The target is a HEPN AbiU2-like domain-containing protein from Synergistota, possibly just one domain of it. Its binding site lies mostly on helices and mixes hydrophobic side chains with charged and polar ones.

Target sequence: MNVQLERQFNRTSISIKDLDQAIKYLIRLNEIPVNSSDFEVRSALLVAAIISYSRPFSGNSEDEFATGTPKFGKNEQREIKDMIGEEAIAFHKMIIDLRNKAIAHSEYKKNPTRRLKEYPMENGFLTISRHFDILSVDLDTSYFLKLAEAVKKVLVNKLYTLNKSGR

Starting minibinder, 68 residues: SRKKFSELSPEEQQEVLDQIRALAAGIKHPIDRELFIEALQTMVEASELFSEADIELFRVRVEVLKQS

Predicted complex (target, then binder):
Amino acid sequence: MNVQLERQFNRTSISIKDLDQAIKYLIRLNEIPVNSSDFEVRSALLVAAIISYSRPFSGNSEDEFATGTPKFGKNEQREIKDMIGEEAIAFHKMIIDLRNKAIAHSEYKKNPTRRLKEYPMENGFLTISRHFDILSVDLDTSYFLKLAEAVKKVLVNKLYTLNKSGR
Amino acid sequence: SRKKFSELSPEEQQEVLDQIRALAAGIKHPIDRELFIEALQTMVEASELFSEADIELFRVRVEVLKQS
């Protein structure tokens, strides 16, 4: 019936799936010891969680302003702060900033001599993993999980509201 | 400018797949192995080094690892 409402519904649904993906990674990540021999698995889960969490807020042609979803406005922010505390928005912005650094600024030139001595494979996968210094900061992954769950709850409520309005 | 996955030599492409195989082989539980592979695919999809064709090729190559 209303094309704009159906588009908002679909994009909100996709954003919820993105948050579910981030939540899955964070649950498992929080179970893996920091000093484990599985640190590369842990690193992949963390980077993937940051990417997945950020997709509803990304500004590319597919995710730009995640219409109806990326309304991370004052009402949504107030709801999230009520659930998990005043630091939620600063933490959220830090995650978005980490996503940008992890994707856009994984640079060969920060490790040129090591690249020459190891494999010639500084593709995006290995570069992201090797530039984990940005993501090795003492990130509170338990609070990150709480944030992702809170944002998901807000989006589920929006989805429910959109479904009623579309009647 | 950085090279795309398809612009890597066959040896370089194989090294990427070998590293993924080694990491996946260290994961004993099938559910955890699946989750790790999903995480890698998420990273690849976000990387500017992978075109849509590269992403699909990578997806096909790593899907076999879930069954191992």
């Amino acid at each position: 019936m209303n094309v704009q409402l159906e588009r908002q519904f679909n994009r909100t649904s996709i954003s919820i799936k993105d948050l579910d993906q981030a939540i899955k990674y964070l649950i498992r990540l929080n179970e893996i010891p920091v000093n484990s021999s599985d640190f590369e698995v842990r690193s992949a889960l963390l980077v993937a969680a940051i990417i997945s969490y950020s997709r509803p807020f990304s500004g590319n042609s597919e995710d730009e302003f995640a219409t109806g979803t990326p309304k991370f406005g004052k009402n949504e922010q107030r709801e999230i702060k009520d659930m998990i505390g005043e630091e939620a928005i600063a933490f959220h912005k830090m995650i978005i900033d980490l996503r940008n650094k992890a994707i856009a600024h994984s640079e060969y030139k920060k490790n040129p001599t090591r690249r020459l001595k190891e494999y010639p494979m500084e593709n995006g996968f290995l570069t992201i993993s090797r530039h984990f210094d940005i993501l090795s900061v003492d990130l509170d992954t338990s609070y990150f999980l709480k944030l992702a769950e809170a944002v998901k709850k807000v989006l589920v409520n929006k989805l429910y509201t959109l479904n009623k309005s579309g009647r | 400018s950085r090279k795309k996955f398809s612009e890597l030599s066959p040896e370089e492409q194989q090294e990427v797949l070998d590293q993924i195989r080694a990491l996946a082989a260290g994961i004993k539980h099938p559910i955890d192995r699946e989750l790790f592979i999903e995480a890698l695919q998420t990273m690849v999809e976000a990387s500017e080094l992978f075109s849509e064709a590269d992403i699909e090729l990578f997806r096909v190559r790593v899907e076999v690892l879930k069954q191992s």

Every structure and binding effect here is computed, and none has been measured. Each variant is compared with the parent, the best design so far. Residues belong to the binder unless assigned to the target.

Q19, in helix 1, rests against target L126, while M43, in helix 2, meets target A44, V47 and I128. Which direction does predicted affinity move with Q19D/M43Y?

Result: Downward, and the parent stays. The variant has no reliable pose. Tyrosine may be too bulky for methionine's hydrophobic niche, but the new negative charge could also be responsible.

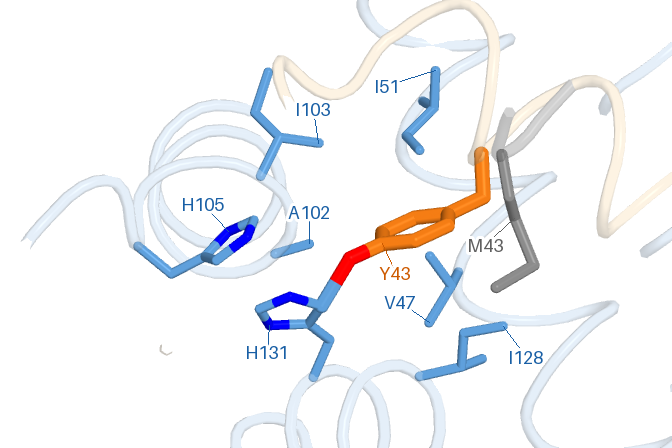
M43Y near target V47, I51 and I128, with the old side chain gray, the new one orange and target residues blue. Each close-up shows one of several predicted models, with close polar atoms joined by dashes; the text goes by what most predictions agree on, which may be fewer bonds.

Loop residue R2 touches target Y108, and L40, in helix 2, touches target F125. Would R2Q/L40Y be worth keeping?

Result: Not especially; predicted binding barely changes. Q2 makes no steady contact, while Y40 still meets target F125 in a shifted pose. L57 gains target L116 as M43 loses target I128, so gains and losses may cancel.

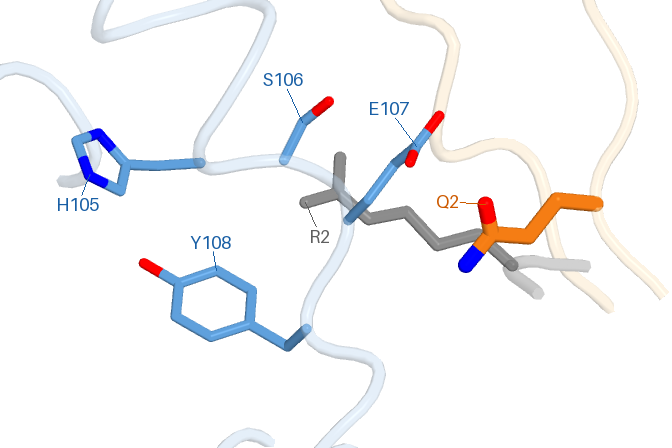
R2Q beside target S106, E107 and Y108.

D32, in helix 2, forms a salt bridge with target R28, and M43 sits against target A44, V47 and I128. Would D32W/M43F be a step backward?

Result: Yes, predicted binding worsens, and no dependable pose emerges. Tryptophan cannot form the salt bridge, and position 43 again carries a rigid ring. Either could explain the decline.

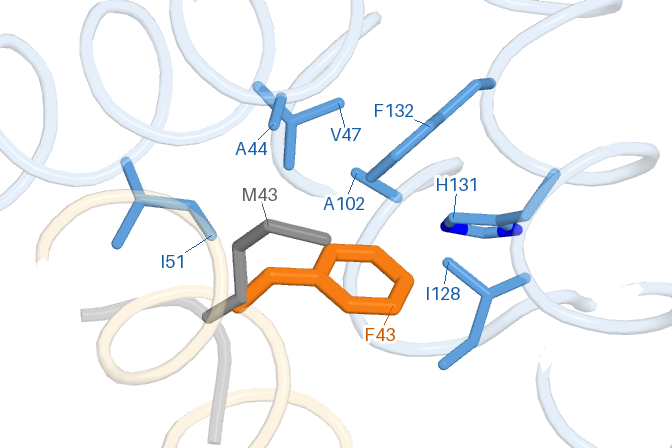
M43F among target A44, V47, I51 and I128.

A46, in the loop after helix 2, contacts target I51. What would you expect from A46G?

Result: Expect weaker binding, with an uncertain pose. Glycine removes a methyl group and makes the backbone more flexible, so alanine probably supplies a close fit, a steadier loop or both.

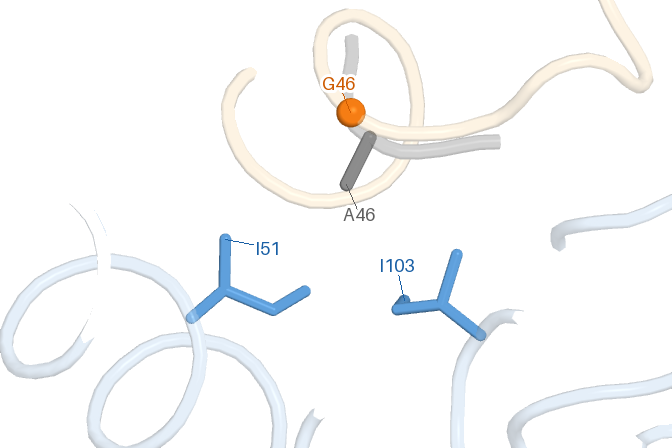
A46G near target I51 and I103, with the variant laid onto the parent's pose.

Neither V16, in helix 1, nor H29, in the following loop, touches the target steadily. Which way does predicted affinity move with V16M/H29N?

Result: Sharply upward, and this variant becomes the parent. The pose shifts, M16 reaches target G124 and I128, and N29 grazes target R28. Methionine's longer reach may help, but neither substitution is tested alone.

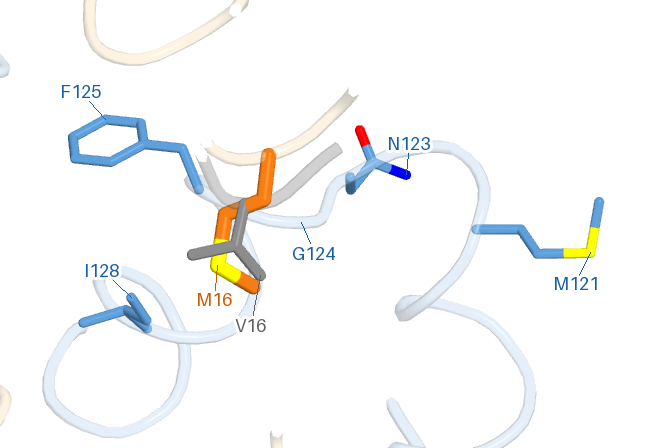
V16M beside target G124, F125 and I128.

R61, in helix 3, has no lasting target contact. If R61M were adopted, would it be worth keeping?

Result: Yes, predicted binding improves greatly, giving a new parent. M61 settles against target F125, whose ring probably suits an uncharged, hydrophobic neighbor better than arginine. The pose shifts again: E38 gains a hydrogen bond and packing with target Y25, and E48 a salt bridge with target R99. L40 leaves target F125, and M43 leaves target F132.

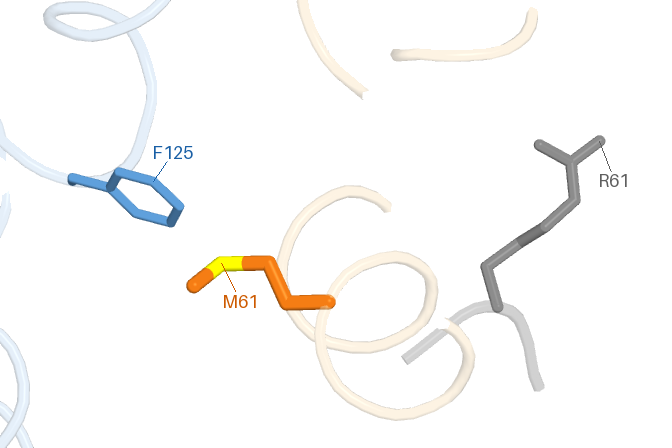
R61M beside target F125, with the parent laid onto the variant's pose.

F36, in helix 2, lies against target V41 and A44. Would F36Y set the binder back?

Result: No, the prediction is more like standing still, so the parent remains. Y36 keeps the same partners, and F50 picks up target I103 and F132. The ring seems to do the work, with the hydroxyl merely tolerated.

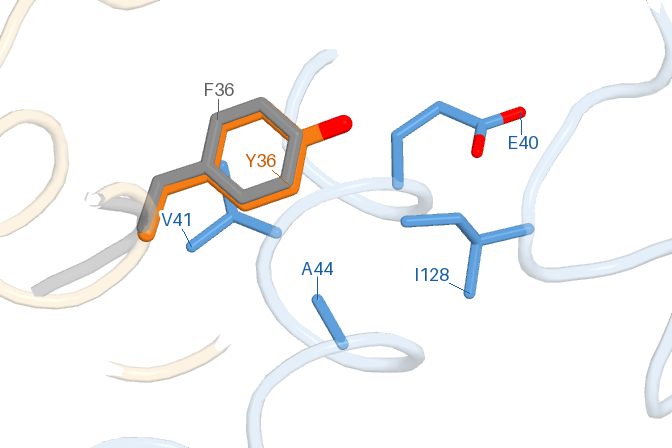
F36Y near target E40, V41 and A44.

In the parent, E45 of helix 2 forms a salt bridge with target R55. What would you expect from E45D?

Result: Expect roughly unchanged binding; the parent stands. Aspartate keeps the charge but is shorter, and the bridge disappears. That pairing apparently contributes little.

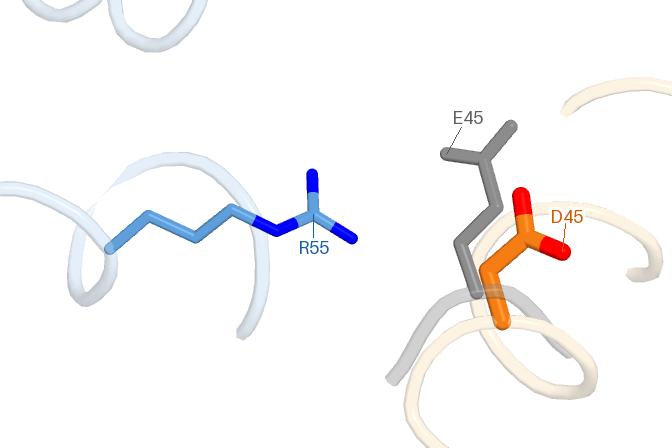
E45D and target R55.

I27, in the loop after helix 1, touches target V41. Where does predicted affinity go with I27V?

Result: Nowhere much, and the substitution is dropped. V27 still reaches target V41, while Q19 gains target F125 and F50 gains target I103. A slightly smaller branched side chain appears sufficient.

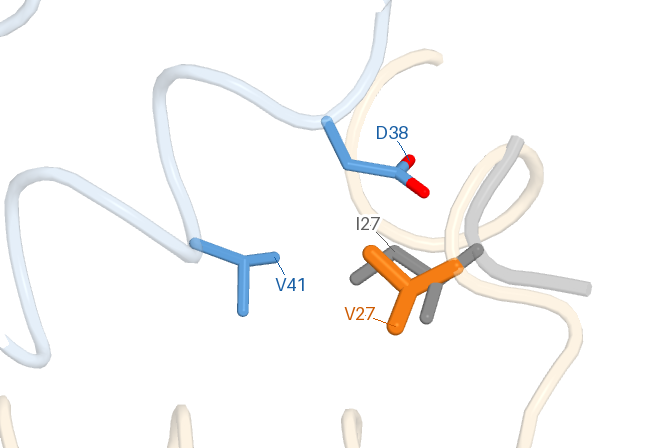
I27V near target D38 and V41.

Q19 now has no steady partner, and M61 contacts target F125. Would Q19Y/M61A be worth adopting?

Result: Not especially; computed binding hardly moves. A61 only brushes target F125, but Y19 lies against target M121 and F125 and hydrogen-bonds to target E40. F50 also gains target F132. Tyrosine may replace the lost packing, or simply being rid of arginine may be what matters at position 61.

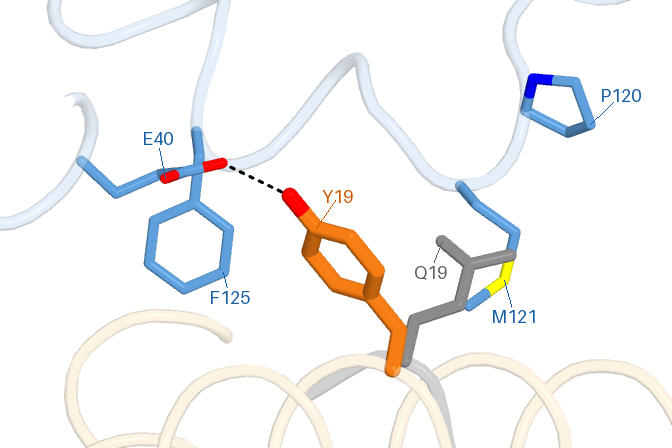
Q19Y among target E40, M121 and F125.

In the current pose M16 no longer touches the target steadily, while E45 pairs with target R55. Would M16I/E45D be a step backward?

Result: No, predicted binding holds level, and the parent is kept. Neither new residue makes a steady contact. This suggests that the present pose needs neither methionine at position 16 nor that salt bridge.

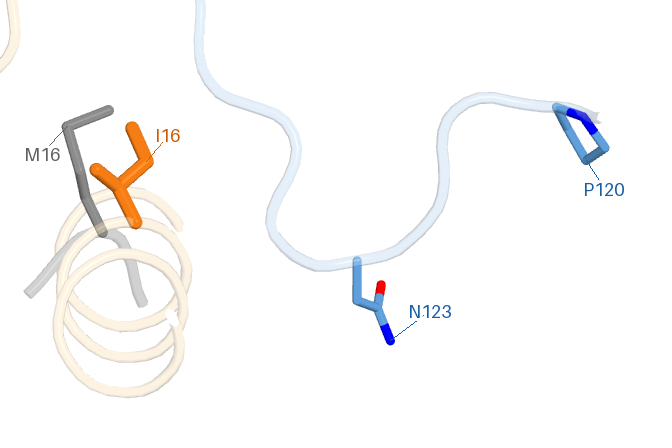
M16I near target P120 and N123.

E15, in helix 1, lacks a steady partner, whereas F58, in helix 3, meets target I128. What would you expect from E15K/F58L?

Result: Expect much the same binding, leaving the parent in place. K15 skims target M121, and L58 loses hold of target I128. The ring's contact may be dispensable, though lysine could mask a small loss.

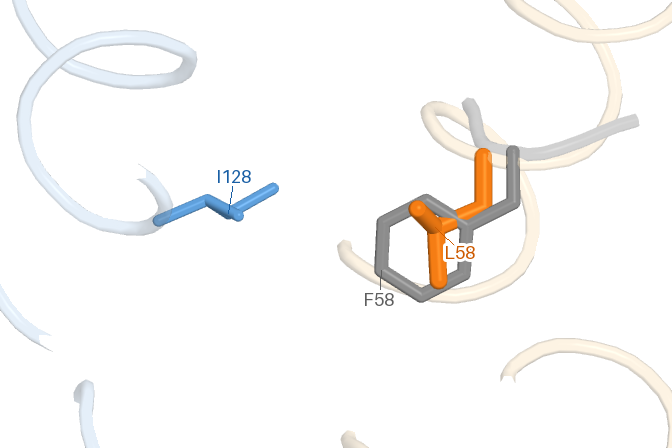
F58L and target I128.

L49, in the loop before helix 3, nestles against target I51, R99 and I103, and M61 against target F125. Which direction does predicted affinity take with L49N/M61R?

Result: Steeply downward, so both are discarded. N49 makes no steady contact, and R61 lies against target F132 in a shifted pose. D32 gains target V41, but L23 loses target E40, F50 loses target I51, and E48's bridge to target R99 breaks. Restoring arginine undoes an earlier large gain, so the cost of polar asparagine cannot be separated out.

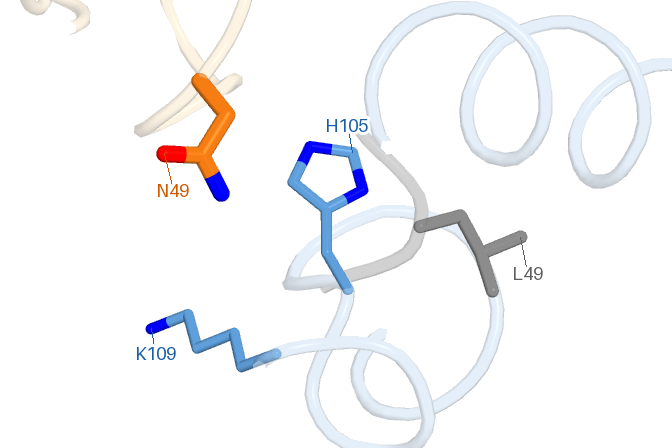
L49N near target H105 and K109, with the parent laid onto the variant's pose.

The parent's E15 has no steady hold on the target. Would E15N be worth keeping?

Result: Not really; predicted binding stays about level. N15 finds no partner either, so the negative charge seems unimportant.

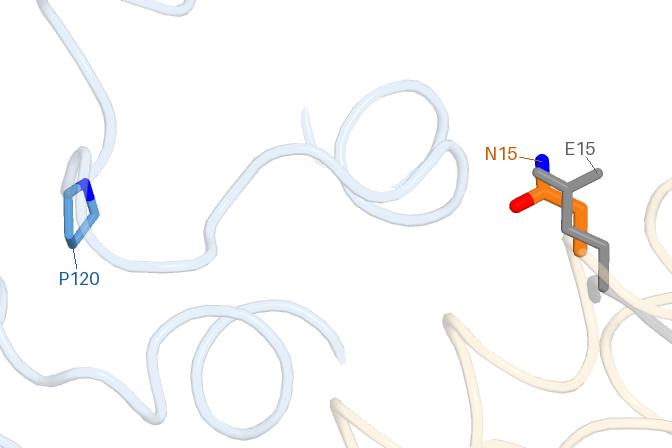
E15N near target P120.

Would E15V, which puts a hydrophobic side chain at that same unengaged position, be a step backward?

Result: No, nor a predicted step forward, and the parent stays. V15 also makes no steady contact. Position 15 probably lies too far outside the interface for its chemistry to matter.

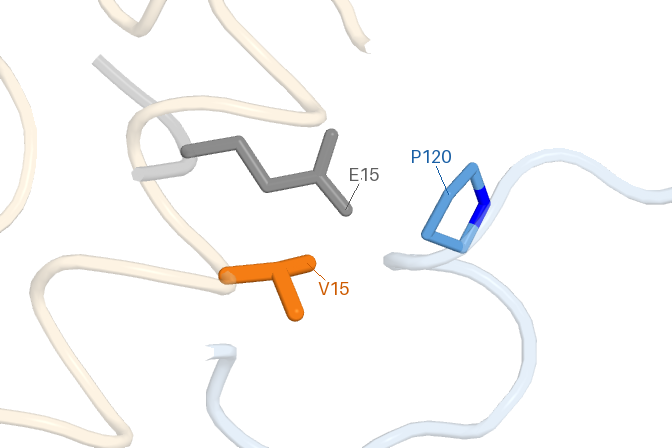
E15V near target P120.

L35, in helix 2, lies against target K24, Y25 and R28. What would you expect from L35D?

Result: Expect weaker binding, so leucine stays. D35 forms a salt bridge with target R28 and touches target L45, and T42 gains target Y25. However, position 35 loses target K24 and Y25, and E38 loses its hydrogen bond to target Y25. Lysine and arginine have long hydrocarbon stems, and covering these and the tyrosine ring is likely worth more than the new charge pair.

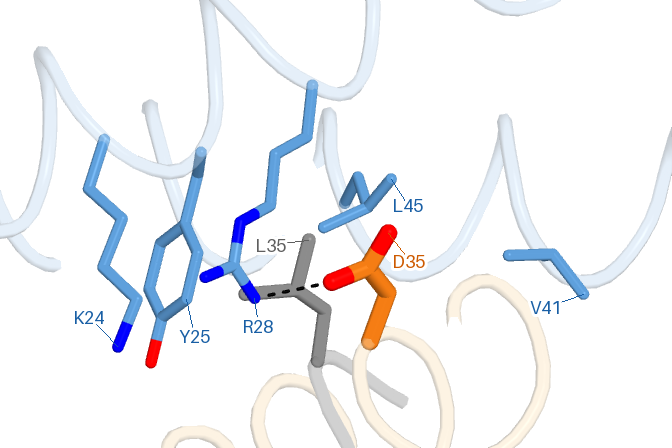
L35D among target K24, Y25, R28 and L45.

L23, in helix 1, touches target E40 and F125. E38, in helix 2, forms a salt bridge with target K24 and both hydrogen-bonds to and leans on target Y25. Which way does predicted affinity move with L23F/E38Y?

Result: Downward, and the parent is retained. F23 keeps the same partners. Y38 stays against target Y25, with a hydrogen bond now involving backbone, but the salt bridge is gone. F36 gains target I128 and F50 gains target H131. The missing bridge is a plausible cause, though phenylalanine's bulk may contribute.

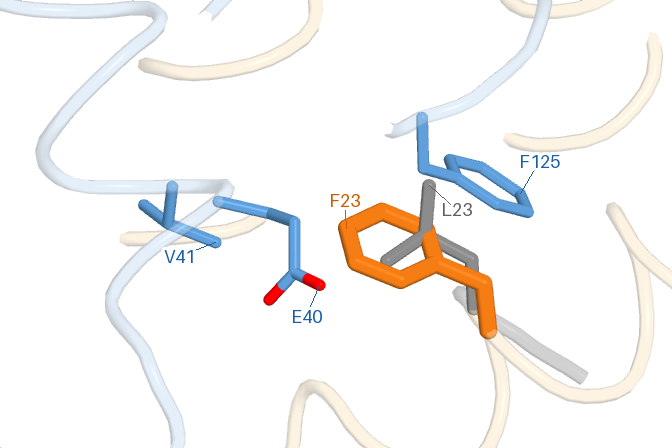
L23F near target E40, V41 and F125.

The best design overall carries V16M/H29N/R61M. It is predicted to bind far better than the start, with a confidently modelled interface.

Final sequence: SRKKFSELSPEEQQEMLDQIRALAAGIKNPIDRELFIEALQTMVEASELFSEADIELFRVMVEVLKQS

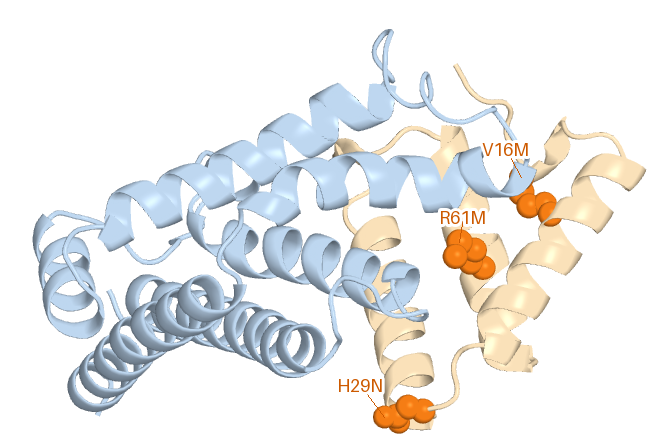
The final complex, with the target pale blue, the binder pale orange and side chains that differ from the start as orange spheres.

The predictions favor a hydrophobic face centered on helix 2: leucine at 35 against target K24, Y25 and R28, an aromatic ring at 36 against target V41 and A44, and A39, T42 and M43 along the same target helix. A46 and L49 cover target I51, and a branched side chain at 27 meets target V41. Target F125 is best served by nonpolar neighbors such as L23 and M61.

Around this face, the models support retaining acidic D32, E38 and E48, paired with target R28, K24 and R99, although none is tested alone. Positions 15 and 45 are more forgiving, as is 16 in the final pose.

The clearest things to avoid, by these predictions, are arginine at 61, aspartate at 35 and glycine at 46. Aromatic rings at 23, 32, 38 or 43, aspartate at 19 and asparagine at 49 are also suspect, but appear only in paired substitutions.